A nanobody against a rhodanese-like protein from Periweissella beninensis

The target, a rhodanese-like domain-containing protein or possibly one domain of it: MNMQKKYPSARKNINNNLTPQAIAQSIVSKNSPYFLIDIRKIPDEQHVKYIKSAHSIPRSELRALLPQFDKQKIYIICDWCAGSLASRKAIVTLLDAGLDAHELPGGVDVWYQMNLPTDS

The starting nanobody: QVQLQESGGGLVQAGGSLRLSCAASERTYRILSFGWFRQGPGKEREFAAAINTINDSTYYADSVKGRFTISRDNDKNTVYLQMNSLKPDDTAVYYCAALYRASLQPEEWKKGDAYWGQGTQVTVSS

Here is the predicted structure of the unmutated complex.
């Protein structure tokens, strides 16, 4: 499905500079326009690294939280890798609510490979 | 599971100020709400303040509204309670709490899935 054609707000905010490096540089500032949502399902006993400033919110919980999401933020959906069905469903959920949502290019795996900011 | 550690309690004179801190033991971004509760002598534990991590929205009990401010430092996974204009009635053990759900309403904290700290004593002398 062409997300840009169905969701004009997503098309309007997709640009050539949406890269992991650009997001990483932005999220270390107090005024970042990005809000990162980590939808990975991590067992409580497993310790993994998280992208710095990301919020761990399973996809199944997103709909209940929609009223709390700031419409002026650009939401970045993070999964293990790019192209997951879970990421697509999460993005559609936010787009249907009128929010500007995109997938993290390359997923968390590429973020780690690029040695970009994380917490653990 | 997360462990919470409060600090900053102590003895303060009425009208004074005190800042409590609560550090989470792990840097997990699954915590979606922090809260402060308190239990005075001979009283039940009561809600004081809450903050969610999604948009930093806050909610205060009427008894502390305007005097207490809840805030957090996401980089340190730490929540604070700034307490101003303290009264003897504010004397209590203050507990930090965390939820893996985004909630501000006091009733949402009674469902048994909150993680609790050990508490820190605040004593306000007249």
């Amino acid at each position: 499905m062409n997300m840009q054609k169905k969701y004009p707000s997503a098309r309007k905010n997709i640009n050539n500079n949406l890269t992991p490096q650009a997001i990483a540089q932005s999220i270390v500032s107090k005024n970042s326009p990005y809000f990162l949502i980590d939808i990975r399902k991590i067992p409580d006993e497993q310790h993994v690294k998280y992208i710095k400033s990301a919020h761990s919110i399973p996809r199944s919980e997103l709909r209940a939280l929609l009223p709390q999401f700031d419409k002026q933020k650009i939401y970045i959906i993070c999964d293990w890798c790019a192209g997951s069905l879970a990421s697509r469903k999460a993005i559609v959920t936010l787009l249907d609510a009128g929010l500007d949502a995109h997938e993290l290019p390359g997923g968390v795996d590429v973020w780690y490979q690029m040695n970009l900011p994380t917490d653990s | 599971q997360v462990q919470l550690q409060e600090s900053g309690g102590g003895l303060v004179q009425a009208g004074g100020s005190l800042r409590l801190s609560c550090a989470a033991s792990e840097r997990t971004y699954r915590i979606l709400s922090f809260g402060w509760f308190r239990q005075g002598p001979g009283k039940e534990r009561e809600f004081a303040a809450a903050i969610n991590t999604i948009n930093d929205s806050t909610y205060y009990a009427d008894s502390v509204k305007g005097r207490f401010t809840i805030s957090r430092d996401n980089d340190k996974n730490t929540v604070y309670l700034q307490m101003n204009s303290l009264k003897p009635d504010d004397t209590a053990v203050y507990y930090c709490a965390a939820l893996y759900r985004a909630s501000l309403q006091p009733e949402e904290w009674k469902k048994g899935d909150a993680y609790w700290g050990q508490g820190t004593q605040v004593t306000v002398s007249s």

The site on the target comprised helical residues Glu61, Ala64, Leu65, Pro67 and Gln68, the strand residue Phe35, and loop residues including Asp44, Tyr50, Ala54 to Ile57, Phe69 and Asp119. At the outset, the binder's CDR1 lay against Asp44, Ser56 and Asp119, while its CDR2 met His55, Gln68 and a hydrophobic patch formed by Phe35, Leu65 and Phe69. Residues are numbered sequentially along each chain, without an antibody numbering scheme.

All structures and outcomes here came from a structural model, so they are plausible predictions that no experiment has checked.

1. The first candidate carried valine in place of Ile31, serine in place of Asn52 and serine in place of Leu104, and it ranked better than the start. In CDR2, the shorter Ser52 preserved the hydrogen bond to the target's Gln68, while positions 31 and 104 made no steady contact before or after. The binder's Leu32 gained packing on Leu65, and its Tyr29 left Ser53 and Ala54. No single mutation could be credited, and all three passed into the current lead.

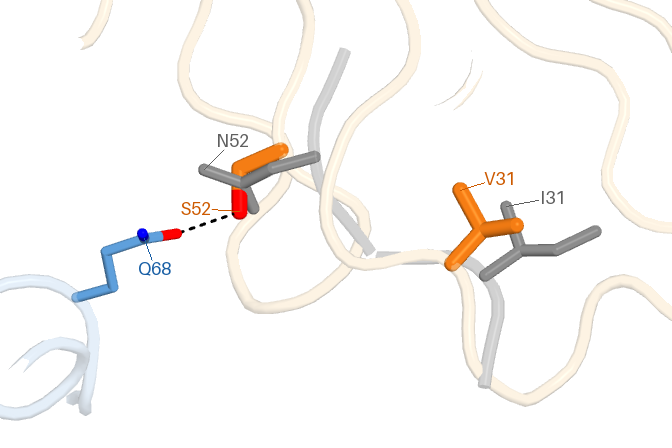
Serine at 52 and valine at 31 with the target's Gln68; in close-ups, old side chains are gray, new ones orange and target residues blue. The close-ups each come from a single predicted structure, whose polar contacts are dashed; the discussion ignores those that don't recur across predictions.

2. With phenylalanine in place of Ser33 in CDR1, the candidate was predicted to bind worse. The serine had no steady partner, whereas the ring packed on the target's Gln68, as the binder's Asn55 now did too. Added bulk may have crowded a glutamine already engaged in hydrogen bonds.

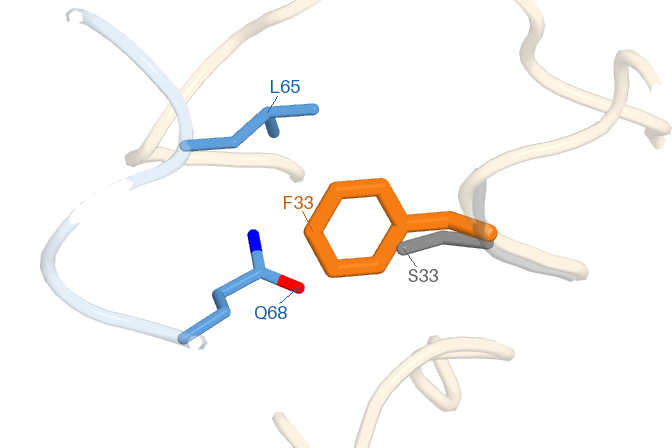
Phenylalanine at 33 with the target's Leu65 and Gln68.

3. Leucine in place of Ile54 in CDR2 ranked worse. It retained packing on the target's Phe35, Leu65, Gln68 and Phe69 and added His55, so lost contacts were not the explanation. Because the two residues are isomers, the patch probably favored isoleucine's shape, which branches closer to the backbone.

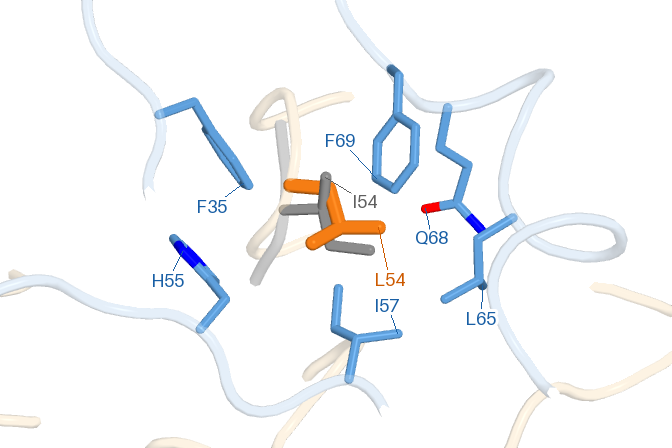
Leucine at 54 with the target's Phe35, His55, Leu65, Gln68 and Phe69.

4. Histidine in place of Arg27, valine in place of Tyr29 and proline in place of Asn55 gave a candidate that ranked far worse. The model could not place it reliably on the target. In the current lead, Arg27 had no steady partner, but Tyr29 rested on the target's Tyr50 and Asn55 hydrogen-bonded to the backbone of Gln68. Removing both the ring and the amide may have loosened two loops at once.

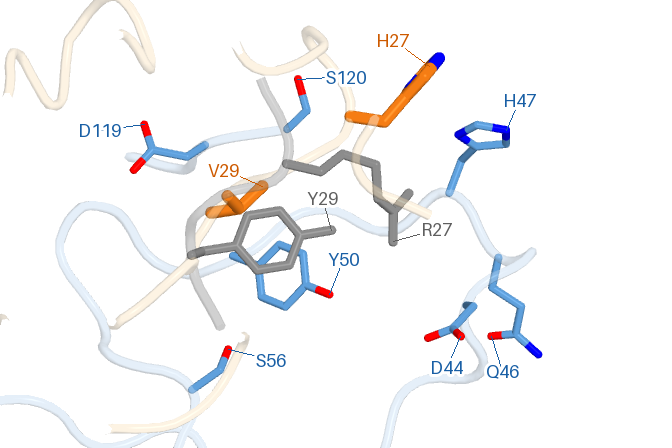
Valine at 29 and histidine at 27 with the target's Asp44, Tyr50, Ser56 and Asp119.

5. The next candidate had lysine in place of Arg27, threonine in place of Ile54 and tyrosine in place of Arg101, and was predicted to bind far worse. No dependable binding mode emerged. Arg27 had been free and Arg101 had only grazed the target's Glu61, so suspicion fell on the smaller, polar threonine at the hydrophobic patch, although that mutation was not isolated.

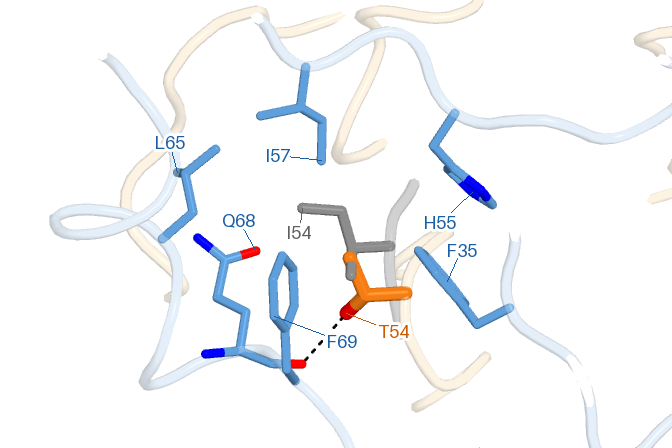
Threonine at 54 with the target's Phe35, Leu65, Gln68 and Phe69.

6. Tryptophan in place of Tyr29, asparagine in place of Ser52 and tyrosine in place of Ile54 together ranked far worse. The candidate's position on the target was uncertain. Asparagine at 52 had bonded to Gln68 in the starting design, making the larger rings likelier causes: one replaced the partner of the target's Tyr50, the other the occupant of the hydrophobic patch.

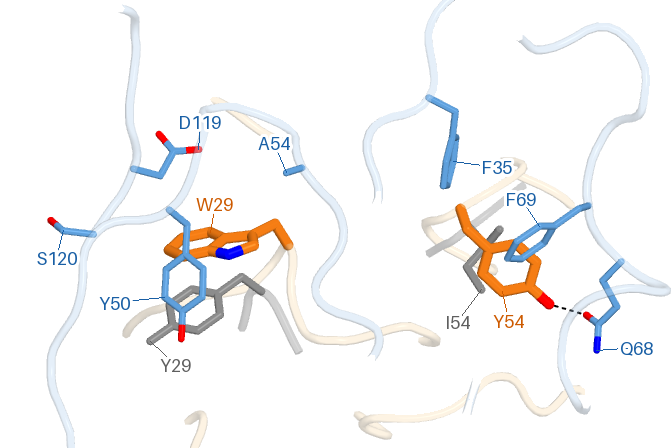
Tyrosine at 54 and tryptophan at 29 with the target's Phe35, Tyr50, Phe69 and Asp119.

7. Lysine in place of Arg30 in CDR1 left the ranking about the same, and the current lead was kept. In that lead, the arginine packed on the target's Ser56 and Pro58 and formed a salt bridge with Glu61. Lysine instead paired with Asp44 and hydrogen-bonded to the backbone of Ile42. With two acidic partners in reach, either positive side chain apparently served.

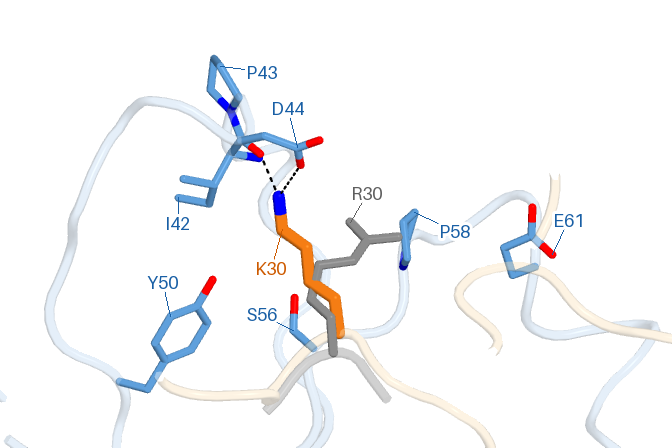
Lysine at 30 with the target's Ile42, Asp44, Ser56, Pro58 and Glu61.

8. A candidate with threonine in place of Tyr29, phenylalanine in place of Ile54 and isoleucine in place of Asn55 was predicted to bind far worse. It found no convincing placement. The mutations altered the binder's contacts with Tyr50, the hydrophobic patch and the Gln68 backbone simultaneously, so their effects could not be separated.

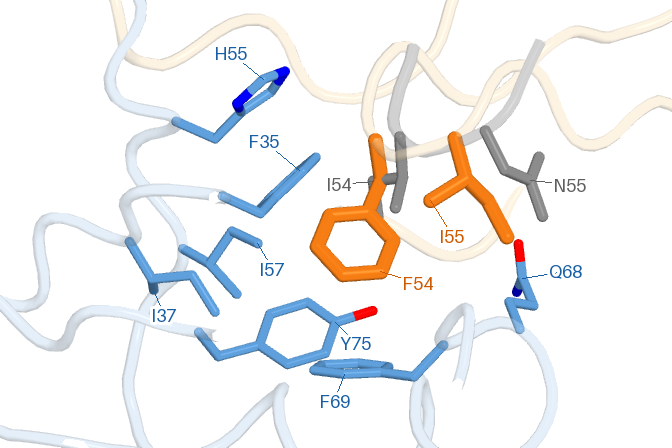
Phenylalanine at 54 and isoleucine at 55 with the target's Phe35, His55, Gln68 and Phe69.

9. Arginine in place of Tyr29, asparagine in place of Tyr100 and threonine in place of Ala102 ranked worse. Arg29 still packed on the target's Tyr50, and it met Ser56 through packing and a backbone hydrogen bond. In CDR3, however, position 100 lost its light touch on Glu61, and position 102 traded packing on Leu65 for marginal contact with Ala64. A looser fit against the helix may have contributed.

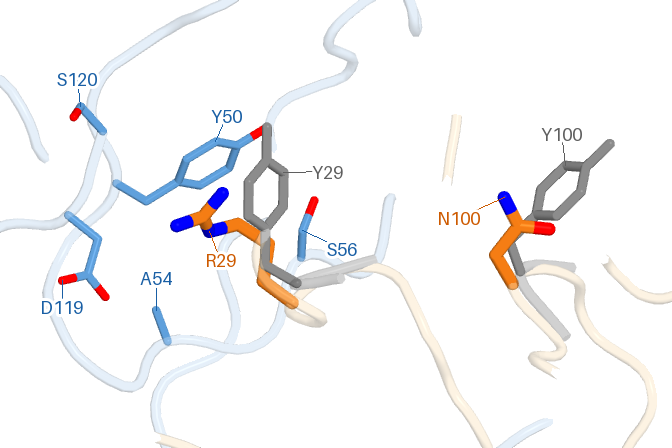
Arginine at 29 and asparagine at 100 with the target's Tyr50, Ser56 and Asp119.

10. With valine in place of Leu32, phenylalanine in place of Ile54 and lysine in place of Asn55, the candidate ranked far worse. Its orientation could not be established. Both Leu32 and Ile54 had packed on the target's Leu65, and Asn55 had held the Gln68 backbone. As in candidate 8, a ring at 54 accompanied loss of the asparagine, and either could have disturbed CDR2.

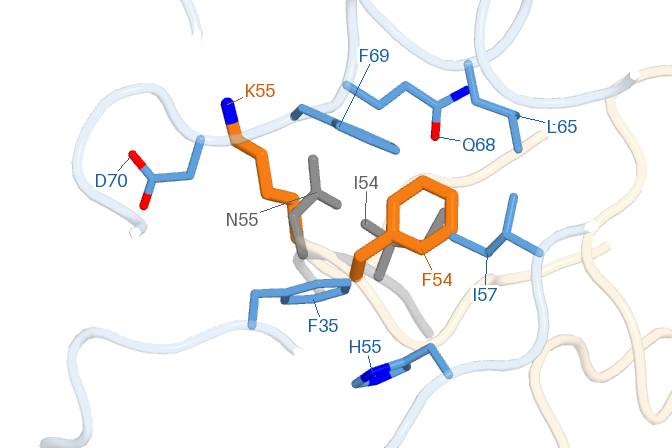
Phenylalanine at 54 and lysine at 55 with the target's Phe35, Leu65, Gln68 and Phe69.

11. With lysine in place of Leu32, tyrosine in place of Phe34 and glutamate in place of Gln105, the candidate was predicted to bind better. Lys32 kept the packing on the target's Leu65 and added a salt bridge to Glu61 and a hydrogen bond to the Ser56 backbone, although the binder's Ile54 lost contact with Leu65. Positions 34 and 105 had no steady partners before or after. Lysine's hydrocarbon stem and charged tip offered the likeliest explanation, but it was not tested alone. This candidate became the current lead.

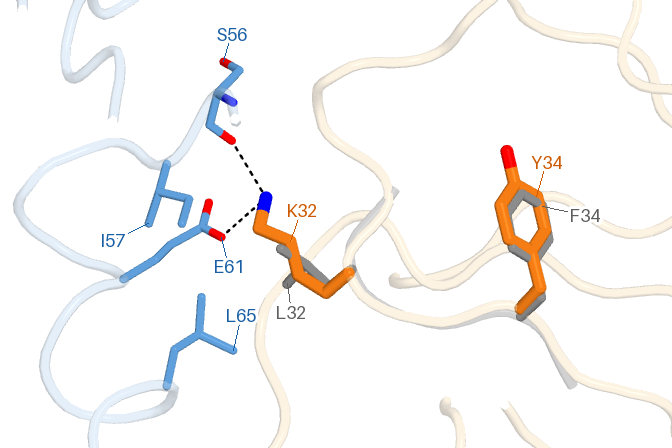
Lysine at 32 and tyrosine at 34 with the target's Ser56, Ile57, Glu61 and Leu65.

12. Serine in place of Arg30, aspartate in place of Asn55 and proline in place of Ala102 ranked far worse. Ser30 hydrogen-bonded to the target's Ser56, but the salt bridge that Arg30 made with Asp44 in this lead was gone. Asp55 merely packed on Gln68, as a charged carboxylate cannot donate a hydrogen bond. Pro102, which lacks a backbone NH, kept Leu65 but lost both packing and hydrogen bonding with Glu61. The binder's Arg27 took over Asp44, evidently without compensating.

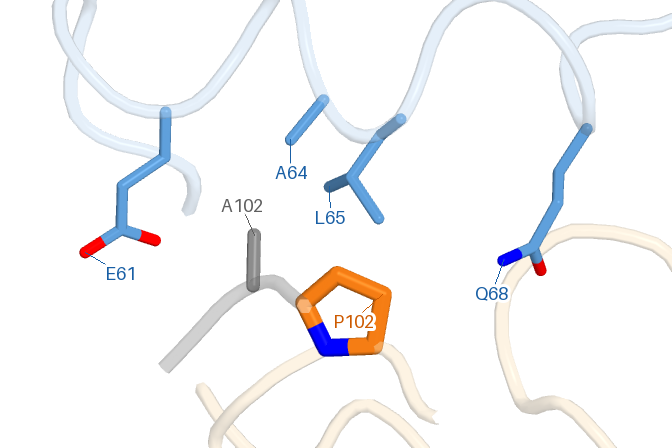
Proline at 102 with the target's Glu61, Ala64, Leu65 and Gln68.

13. Methionine in place of Tyr29, lysine in place of Arg101 and asparagine in place of Ala102 led to a candidate predicted to bind worse. Met29 preserved the contacts with the target's Tyr50, Ser56 and Asp119. Lys101 lost faint contacts with Asp44 and Glu61, and Asn102 packed on Glu61 and Leu65 without alanine's backbone hydrogen bond. These CDR3 losses may have outweighed new contacts from the binder's Arg30 to Ile42, Pro43 and Gln46.

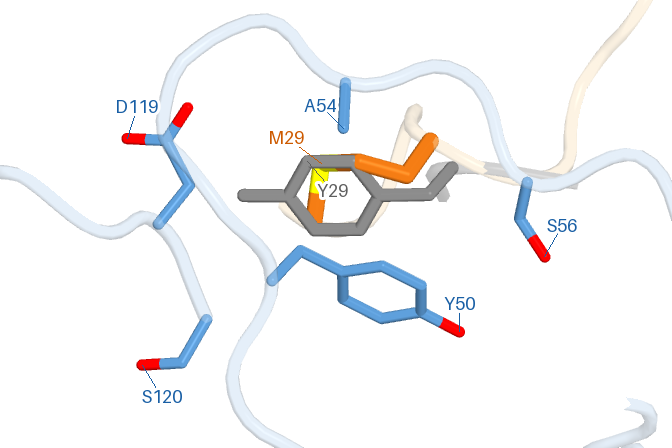
Methionine at 29 with the target's Tyr50, Ser56 and Asp119.

14. Threonine in place of Arg101 in CDR3 ranked worse. The arginine had only brushed the target's Asp44 and Glu61, and threonine reached neither. The binder's Ala102 also lost its hydrogen bond to Glu61, while Lys32 gained packing on Ile57. Arginine may have helped through its charge and reach near the two acids, even without a steady salt bridge.

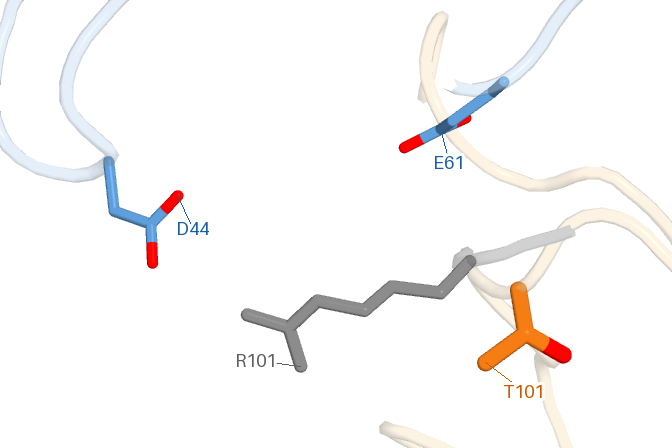
Threonine at 101 with the target's Asp44 and Glu61.

15. The candidate with tyrosine in place of Thr53, alanine in place of Asn55 and isoleucine in place of Ala102 was predicted to bind far worse. The model settled on no trustworthy arrangement. The original residues had hydrogen-bonded to the target's His55, Gln68 and Glu61, respectively. Alanine removed the amide at 55, and larger side chains at 53 and 102 may have hindered close backbone approach.

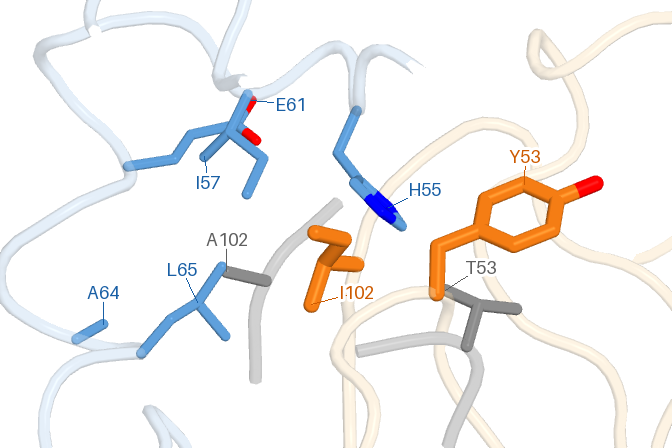
Isoleucine at 102 and tyrosine at 53 with the target's His55, Glu61 and Leu65.

16. Threonine in place of Leu99 in CDR3 ranked better. Neither residue made steady contact with the target, but the loop beyond it changed partners. The binder's Ser103 gained a backbone hydrogen bond to Gln68, and Ser104 bonded backbone to backbone with Ala64 and packed on Pro67, while Ala102 gave up its bond to Glu61. The mutation probably acted indirectly, letting CDR3 settle along the helix. It was carried into the current lead.

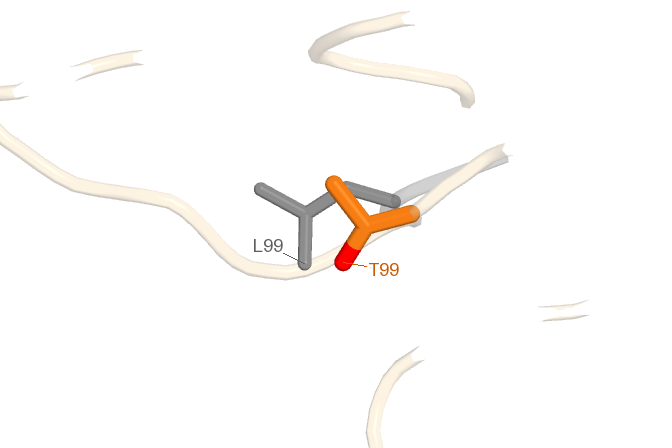
Threonine at 99, with no target residue close enough to be drawn.

17. With glycine in place of Tyr29, glutamate in place of Tyr100 and leucine in place of Ser104, the candidate was predicted to bind worse. Gly29 kept the backbone bond to the target's Ser56 but lost Tyr50 and Asp119, and position 100 remained without a steady partner. Leu104 no longer met Ala64 or Pro67, and the binder's Ser103 and Pro106 released Gln68. New contacts, including an Ala102 backbone bond to Gln68, apparently did not offset these losses.

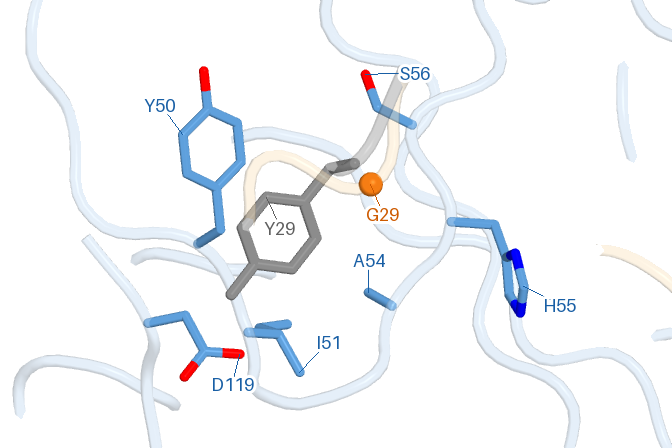
Glycine at 29 with the target's Tyr50, Ser56 and Asp119.

Candidate 16 was the best overall, ranking far better than the start with a confidently modelled interface. It combined Val31, Lys32, Tyr34, Ser52, Thr99, Ser104 and Glu105.

Its sequence: QVQLQESGGGLVQAGGSLRLSCAASERTYRVKSYGWFRQGPGKEREFAAAISTINDSTYYADSVKGRFTISRDNDKNTVYLQMNSLKPDDTAVYYCAATYRASSEPEEWKKGDAYWGQGTQVTVSS

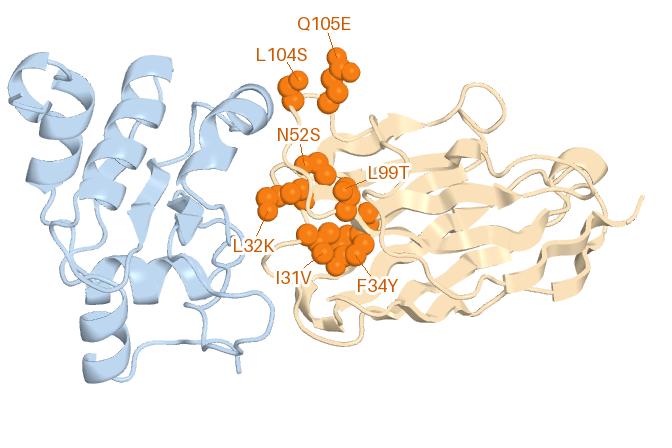
The final complex, with the target pale blue, the binder pale orange and side chains that differ from the start as orange spheres.

In CDR1, the predictions favored positive side chains facing the target's acids: arginine or lysine at 30 near Asp44, and lysine at 32 spanning Leu65 and Glu61. Arg27 also paired with Asp119 in the final model. Tyrosine at 29 packed on Tyr50 and hydrogen-bonded to Asp119, while its backbone paired with Ser56.

In CDR2, they favored isoleucine at 54 against Phe35, Leu65 and Phe69, where even leucine ranked worse. Around it, Ser52 and Asn55 supplied neutral polar groups for Gln68, and the Thr53 backbone met His55. In CDR3, they favored threonine at 99, arginine at 101 and small residues at 102 to 104 lying along the target's helix.

The predictions argued against a bulky ring at 33, polar or aromatic residues at 54, and replacement of Tyr29, Asn55 or Ala102. Apart from the ring at 33, these changes came only in combinations, so their individual costs remained uncertain.